# Refining a helical minibinder against ribosomal protein uS15c

Target, small ribosomal subunit protein uS15c (possibly one domain of it): MIKNLSVRPSLIPREQRGSVESQVCYLTGRIKRLTEHLDLHGRDYSSQRGLWKIVGKRKRLLIYLFKKDRLRYKSLIGQLDMRGPR

Starting minibinder, 74 residues: MNKRRLRRAERLYRLMADIIRDFKDEIEMLKASGKGDSSDAKILRRALDILEKRLRSFRRYIERLRAEAKEESS

Predicted structure:
């Protein structure tokens, strides 16, 4: 259901503060799952290309957030750090 | 024609390298905050390794384009 969302640029945030943050978290999860897939299927070049595209899209959203709202950017990065405690 | 193809490939390589550089910086920030050993950080590092291997392959392609352009120019 929710698998086709990388289409919209990051101009949605006015309605909901967490819209950009939610997309970054979603893409981070996609990166993790795709990386795990590629650990088992290293010759899946279509998936490698997809990984490249997802990382690039995530980078663009992070740059946008950094320029627009430094505090939200730092909060998001901190949330990502909290997801993987030792 | 060959010089334009080479310039386009070099531009794309630079964009790809910028993406990788920013991803590396993010991973370094995780390490600096004491979270570099998390399962999330380890998975992101593996993603980075995959992307770096692809970038190295693209660099070899650019080297072939440079060699072809040199032969054609004289």
């Amino acid at each position: 259901m929710i698998k086709n969302l990388s289409v919209r640029p990051s101009l949605i945030p006015r309605e909901q503060r967490g819209s950009v943050e939610s997309q970054v978290c979603y893409l981070t999860g996609r990166i993790k799952r795709l990386t795990e897939h590629l650990d088992l299927h290293g010759r899946d070049y279509s998936s490698q290309r997809g990984l490249w595209k997802i990382v690039g899209k995530r980078k663009r959203l992070l740059i946008y957030l950094f320029k627009k709202d430094r505090l939200r950017y730092k909060s998001l990065i901190g949330q990502l750090d909290m997801r993987g405690p030792r | 024609m060959n010089k334009r193809r080479l310039r386009r490939a070099e531009r794309l390589y630079r964009l790809m390298a910028d993406i990788i550089r920013d991803f590396k910086d993010e991973i370094e920030m995780l390490k600096a905050s004491g979270k570099g050993d998390s399962s999330d950080a380890k998975i992101l590092r593996r993603a980075l390794d995959i992307l770096e291997k692809r970038l190295r392959s693209f660099r070899r392609y650019i080297e072939r384009l440079r060699a072809e352009a040199k032969e054609e120019s004289s």

The binder laid two helices across a largely helical site. Helix 1 covered the hydrophobic target residues W52 and V55 and paired acidic side chains with target R58 and K59. Helix 2 ran along target K32, T35, L38, D39 and L51, while the connecting loop lay near target D81.

All structures and binding effects described here are computed predictions, not experimental observations. Target residues are always marked as such, and all others belong to the binder, which matters because both chains have an L51. Each variant was made from, and compared with, the best design so far.

## The helices and their charged flanks

The first variant was S33T/L44Y. S33 had hydrogen bonded to target D81, and L44 had only grazed target I31. Predicted binding was essentially unchanged, so the starting design was kept. T33 made no lasting contact, while Y44 reached target T28 and M82. Elsewhere, I19 met target W52 and K35 formed a salt bridge with target D81. The added contacts brought no clear benefit, perhaps because they only offset the lost hydrogen bond.

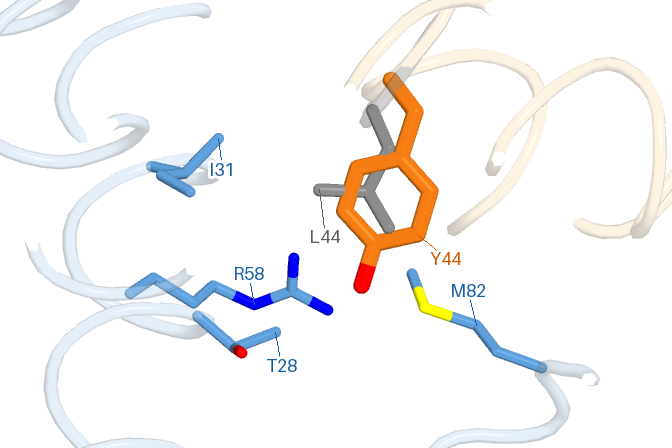
L44Y near target T28, I31, R58 and M82, with the old side chain gray, the new one orange and target residues blue. The close-ups each come from a single predicted structure, whose polar contacts are dashed; the text goes by what most predictions agree on, which may be fewer bonds.

S33Y/I50T changed the same serine along with I50, which had rested against target L38, Q48 and L51. The pair was predicted to impair binding. Y33 lay against target K74 in place of the bond to target D81, and T50 kept only target L51. I19 and L30 also lost contacts. A smaller, more polar threonine probably covered this greasy patch less well, although the tyrosine may have contributed.

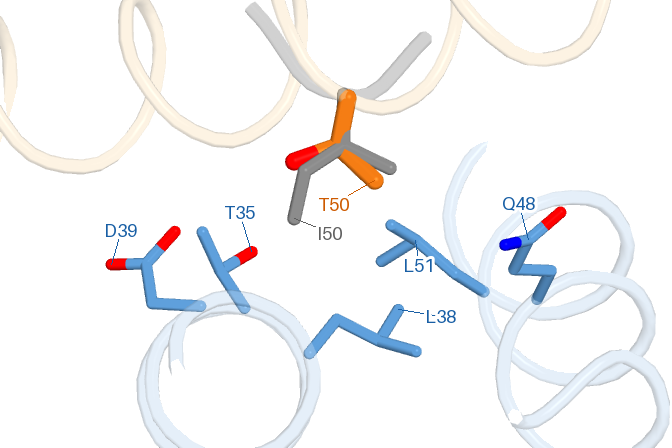
I50T beside target T35, L38, D39, Q48 and L51.

In I19L/D40K, the old isoleucine had touched target V55, G56 and K59, and the aspartate had formed a salt bridge with target K32. The result was a large predicted loss. The binder could not be placed reliably, so its new contacts were unknown. Repulsion between K40 and target K32 was a plausible cause, as was the altered branching at position 19.

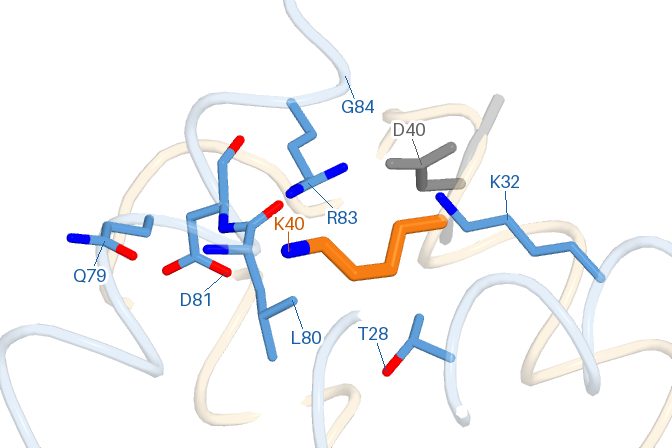
D40K laid onto the earlier design's pose, near target T28, K32, L80, D81 and R83.

D22F/D40N replaced two aspartates, D22 paired with target K59 and D40 with target K32. This variant was expected to enhance affinity, and it became the best design so far, with both edits carried forward. F22 lay against target K59, L62 and I63, and N40 settled against target L80 and D81. I19 traded target K59 for target W52, and I50 gained target T35. The ring probably buried hydrophobic surface that aspartate could not use, and exposed salt bridges often contribute little because water competes for the charges. Neither edit was tested alone, so the credit remained shared.

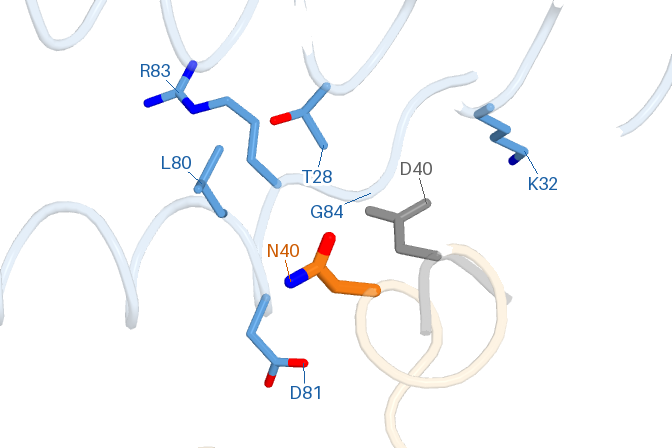
D40N among target T28, K32, L80, D81, R83 and G84.

## The surface around target W52 and V55

E26D/L51F shortened the glutamate that paired with target R58 and enlarged the leucine that sat against target L51, W52 and V55. Predicted binding was much weaker, and no dependable arrangement of the complex emerged. Phenylalanine may have been too bulky for the middle of the interface, while aspartate may have fallen short of the arginine.

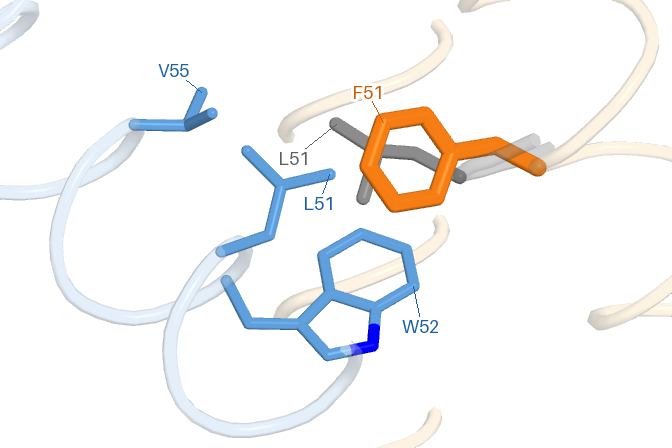
Binder edit L51F facing target L51, W52 and V55.

L51E/L55V put an acid at that same central position and trimmed L55, which had no consistent contact with the target. These edits were expected to reduce affinity sharply. The binding geometry was again uncertain. The likeliest explanation was the cost of stripping water from a charge to place it against hydrophobic side chains, though valine might also have weakened helix 2.

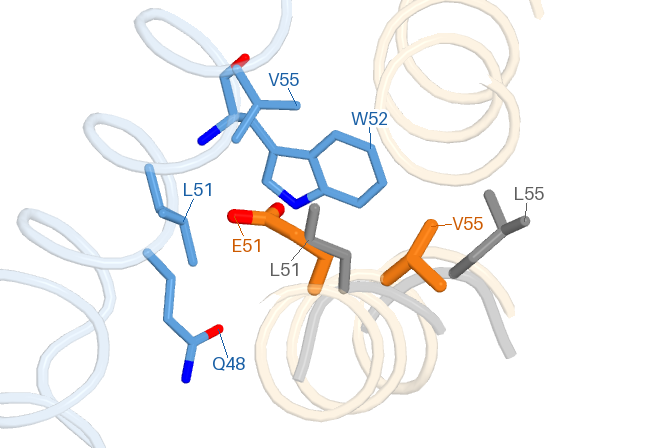
L51E/L55V laid onto the earlier design's pose, opposite target Q48, L51, W52 and V55.

Next came F22R/R54Q. In the best design so far, F22 covered target K59, L62 and I63, and R54 leaned on target W52. The outcome was a predicted loss. R22 retained target K59 and I63 but not target L62, while Q54 touched target Q48 and W52 and hydrogen bonded to the tryptophan. Losing the ring and putting a positive charge beside target K59 probably outweighed anything the new bond offered.

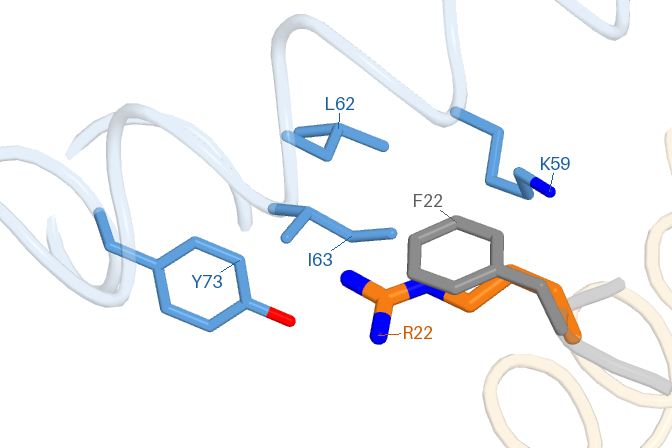
F22R alongside target K59, L62, I63 and Y73.

L44Q/A47M altered two lightly engaged residues of helix 2: L44 had brushed target R58, and A47 had just reached target I31 and T35. The variant was predicted to impair binding severely. M47 pressed against target I31, and Q44 made only glancing contact with target R58 and L80. These contacts did not explain so large an effect. Methionine may have crowded the interface, or glutamine may have disturbed the binder's own core.

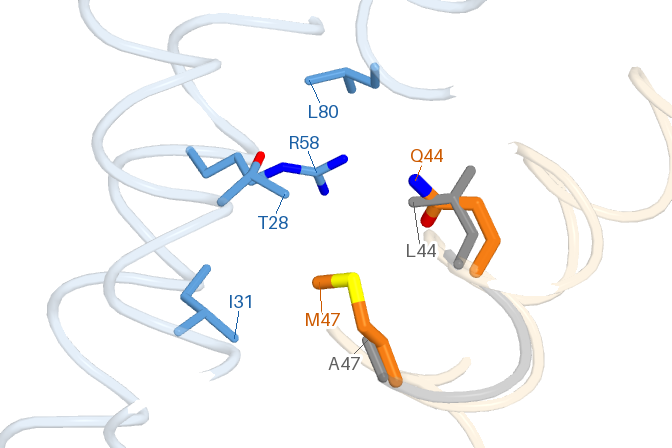
L44Q/A47M with the old binder laid onto the new pose, near target T28, I31, R58 and L80.

M16R/R54M exchanged residue types between the helices, at positions that both touched target W52. It gave a large predicted gain and became the best design so far, which now carried M16R/D22F/D40N/R54M. R16 stayed against target W52, M54 covered target Q48 and W52, and I43 picked up target T28. Methionine's flexible, nonpolar chain suits an aromatic surface. R54 had also been near target R49 in the starting design, so removing its charge may have eased repulsion. Arginine at position 16 could still offer the tryptophan a long chain and a flat cationic tip. How the gain was divided between the edits was unknown.

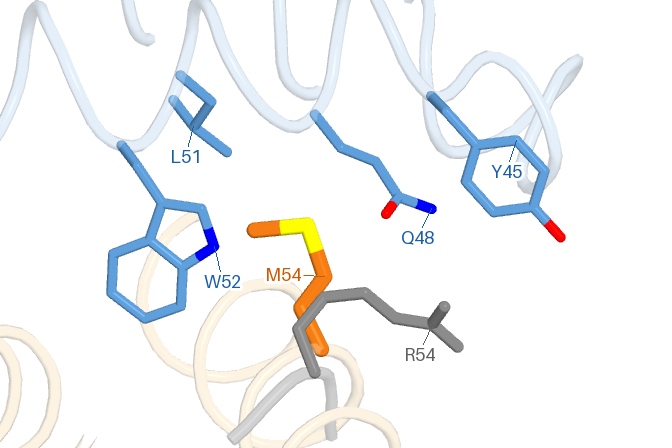
R54M next to target Y45, Q48, L51 and W52.

## Helix 1 and the loop beside target D81

R16D/A41K reversed the charge lying against target W52 and lengthened A41, which had no regular target partner. Predicted binding fell steeply. D16 still touched the tryptophan, and K41 skimmed target D81. Contacts around the loop shifted: L30 and S33 engaged target D81, S38 let go of it, and N40 lost target L80. A short carboxylate was probably a poor partner for an aromatic ring, but the lysine could also have unsettled the loop.

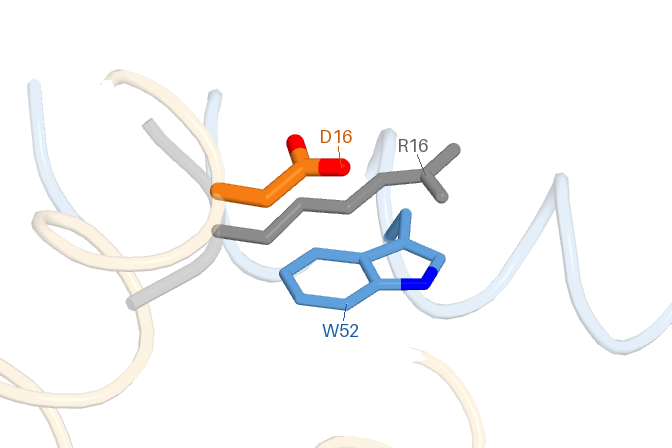
R16D beside target W52.

R16L/S38T edited the same arginine together with loop residue S38, which had nestled against target D81 and hydrogen bonded to it. The combination was expected to reduce affinity. L16 kept contact with target W52, but I19 and I20 lost theirs. T38 scarcely reached target D81, and N40 left target L80. New contacts from L30, I43 and A47 apparently did not make up for a looser fit around the tryptophan and the loop.

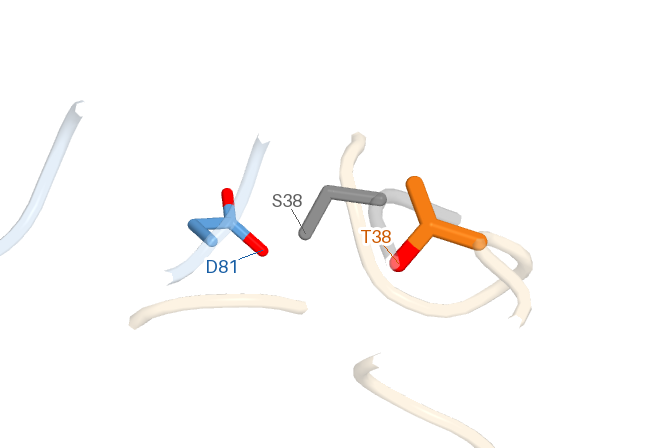
S38T beside target D81.

R14N/S38N paired another replacement of that serine with an edit at R14, which had no sustained target contact. Predicted binding was weaker. N38 hydrogen bonded to the backbone of target D81, N14 remained out of contact, and I43 lost target T28. The interface offered no clear explanation. Asparagine favors helices less than arginine does, so some of the cost may have arisen within helix 1.

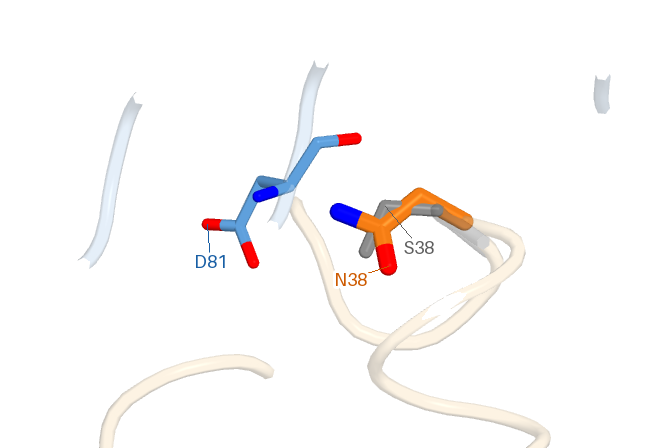
S38N with target D81.

In R16A/K35F, the arginine had lain on target W52 and the loop lysine on target D81. A large predicted loss followed. Both new residues kept those partners, but S38 disengaged from target D81 and I43 from target T28. Alanine presumably covered much less of the tryptophan, and the bulky phenylalanine may have displaced the loop. A contact can survive an edit while contributing much less.

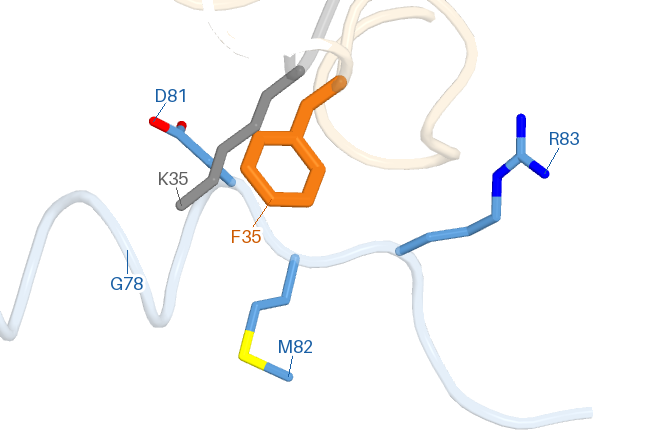
K35F near target G78, D81, M82 and R83.

## The middle of helix 2 and the neighboring stretch of helix 1

A47V/L51E enlarged the alanine that lightly touched target I31 and T35 and charged the leucine facing target L51, W52 and V55. It was expected to reduce affinity greatly, and the model found no convincing placement. As L51E had now given this result with different partner edits, an acid on the hydrophobic patch was the likely common cause.

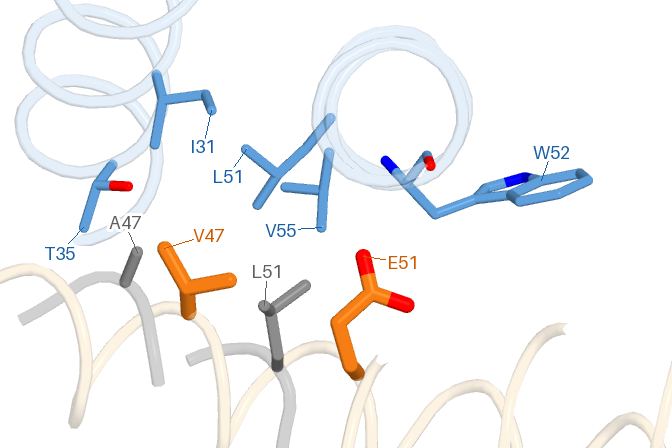
A47V/L51E opposite target I31, T35, L51, W52 and V55.

E26L/I50T replaced the salt-bridge partner of target R58 and the isoleucine that now rested on target T35 and L38. The variant was predicted to impair binding. L26 only grazed target R58, L62 and I77, and T50 kept target L38 alone, although N40 gained a hydrogen bond to the backbone of target L80. Leucine seemed to give up a charge pair without achieving close packing, and threonine again covered less than isoleucine.

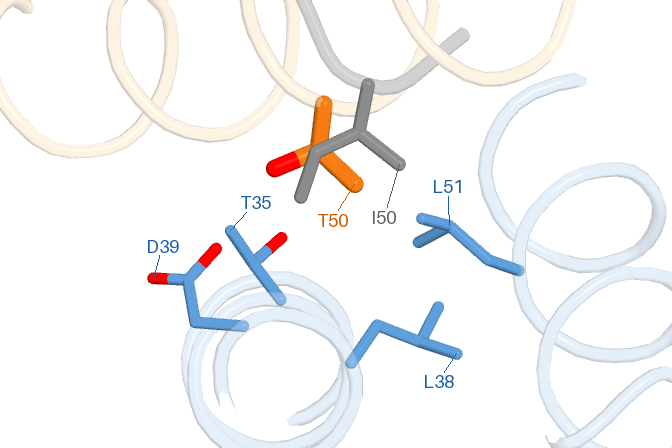
I50T facing target T35, L38, D39 and L51.

F22I/I50L kept both positions hydrophobic, with F22 previously on target K59, L62 and I63 and I50 on target T35 and L38. Predicted binding came out weaker. I22 reached only target K59, while L50 kept the old partners and added target L51. D18 also formed a salt bridge with target K59. As with F22R, target L62 was lost, suggesting that the ring's reach mattered, though a cost from leucine could not be excluded.

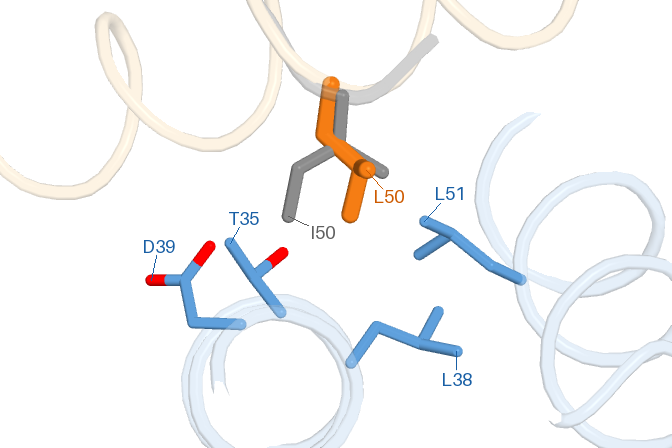
I50L among target T35, L38, D39 and L51.

E26D/L51R shortened the acid paired with target R58 and put a positive charge where leucine had met target L51, W52 and V55. The predicted loss was large, with no trustworthy bound structure to inspect. The patch appeared no more suited to arginine than to glutamate, but E26D had also appeared in an earlier large predicted loss and may have shared the responsibility.

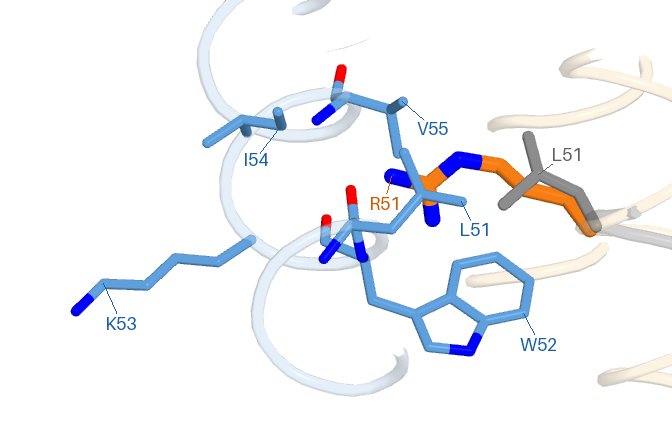
Binder edit L51R laid onto the earlier design's pose, near target L51, W52, K53, I54 and V55.

## From the loop to the central patch

K35L/S38A made two loop residues nonpolar. Both had touched target D81, with S38 supplying a hydrogen bond. Predicted affinity stayed about level, and the edits were not kept. L35 and A38 both remained against target D81, without the bond. That bond therefore seemed dispensable, and the earlier predicted losses involving position 38 more likely reflected larger side chains there or the accompanying edits.

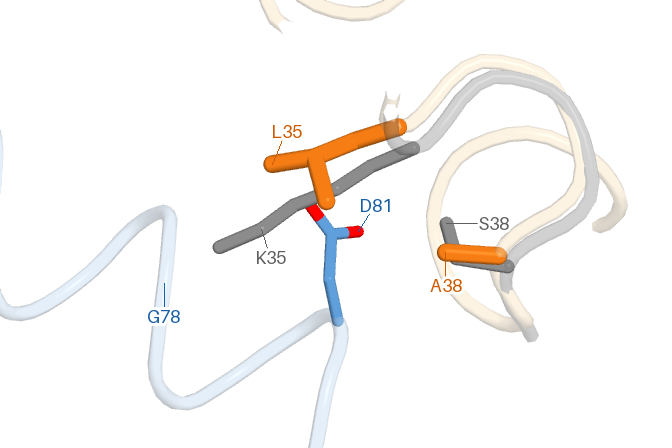
K35L/S38A beside target G78 and D81.

A41L/L51N enlarged an alanine with no persistent target contact and placed a neutral amide where leucine had covered target L51, W52 and V55. Predicted binding was far weaker. L41 stayed out of contact, and N51 only skimmed the leucine's former partners. R46 moved against target D39, while I43 lost target T28. Even an uncharged polar residue of similar size seemed unable to replace the leucine, although A41L may have had its own cost.

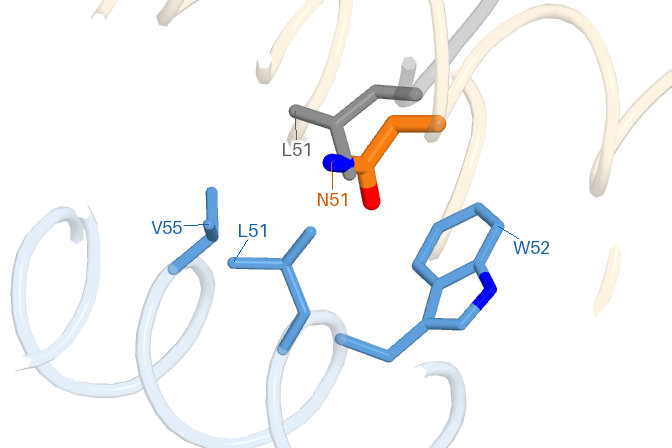
Binder edit L51N opposite target L51, W52 and V55.

## The interface as a whole

The best design overall carried M16R/D22F/D40N/R54M. Its predicted binding was much stronger than that of the starting design, and its interface was modelled with confidence.

Final design: MNKRRLRRAERLYRLRADIIRFFKDEIEMLKASGKGDSSNAKILRRALDILEKMLRSFRRYIERLRAEAKEESS

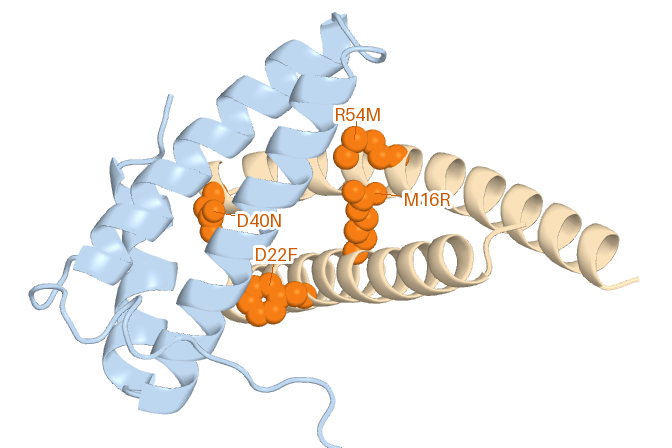
The final complex, with the target pale blue, the binder pale orange and the side chains changed by M16R/D22F/D40N/R54M as orange spheres.

The predictions favored a well-fitted hydrophobic center over target L51, W52 and V55, supplied by binder I19, I20, F23, L51 and M54. Leucine at position 51 was the most consistent preference, since every aromatic, charged or polar replacement came with a large predicted loss. Around target W52, they favored arginine at position 16 together with methionine at 54. Phenylalanine at 22 extended the interface to target L62 and I63, and isoleucine at 50 covered target T35 and L38.

At the edges, the favored design kept E26 paired with target R58 and R46 with target D39, and placed a neutral asparagine at 40 beside target L80 and D81. Small residues at 38 and 47 appeared preferable, while the loop's hydrogen bond to target D81 appeared optional. Because edits came in pairs, these single-position preferences remained inferences. Within that limit, the predictions argued against replacing binder L51, an acidic or very short side chain at 16, losing the ring at 22, lysine at 40, added bulk at 47 and threonine at 50.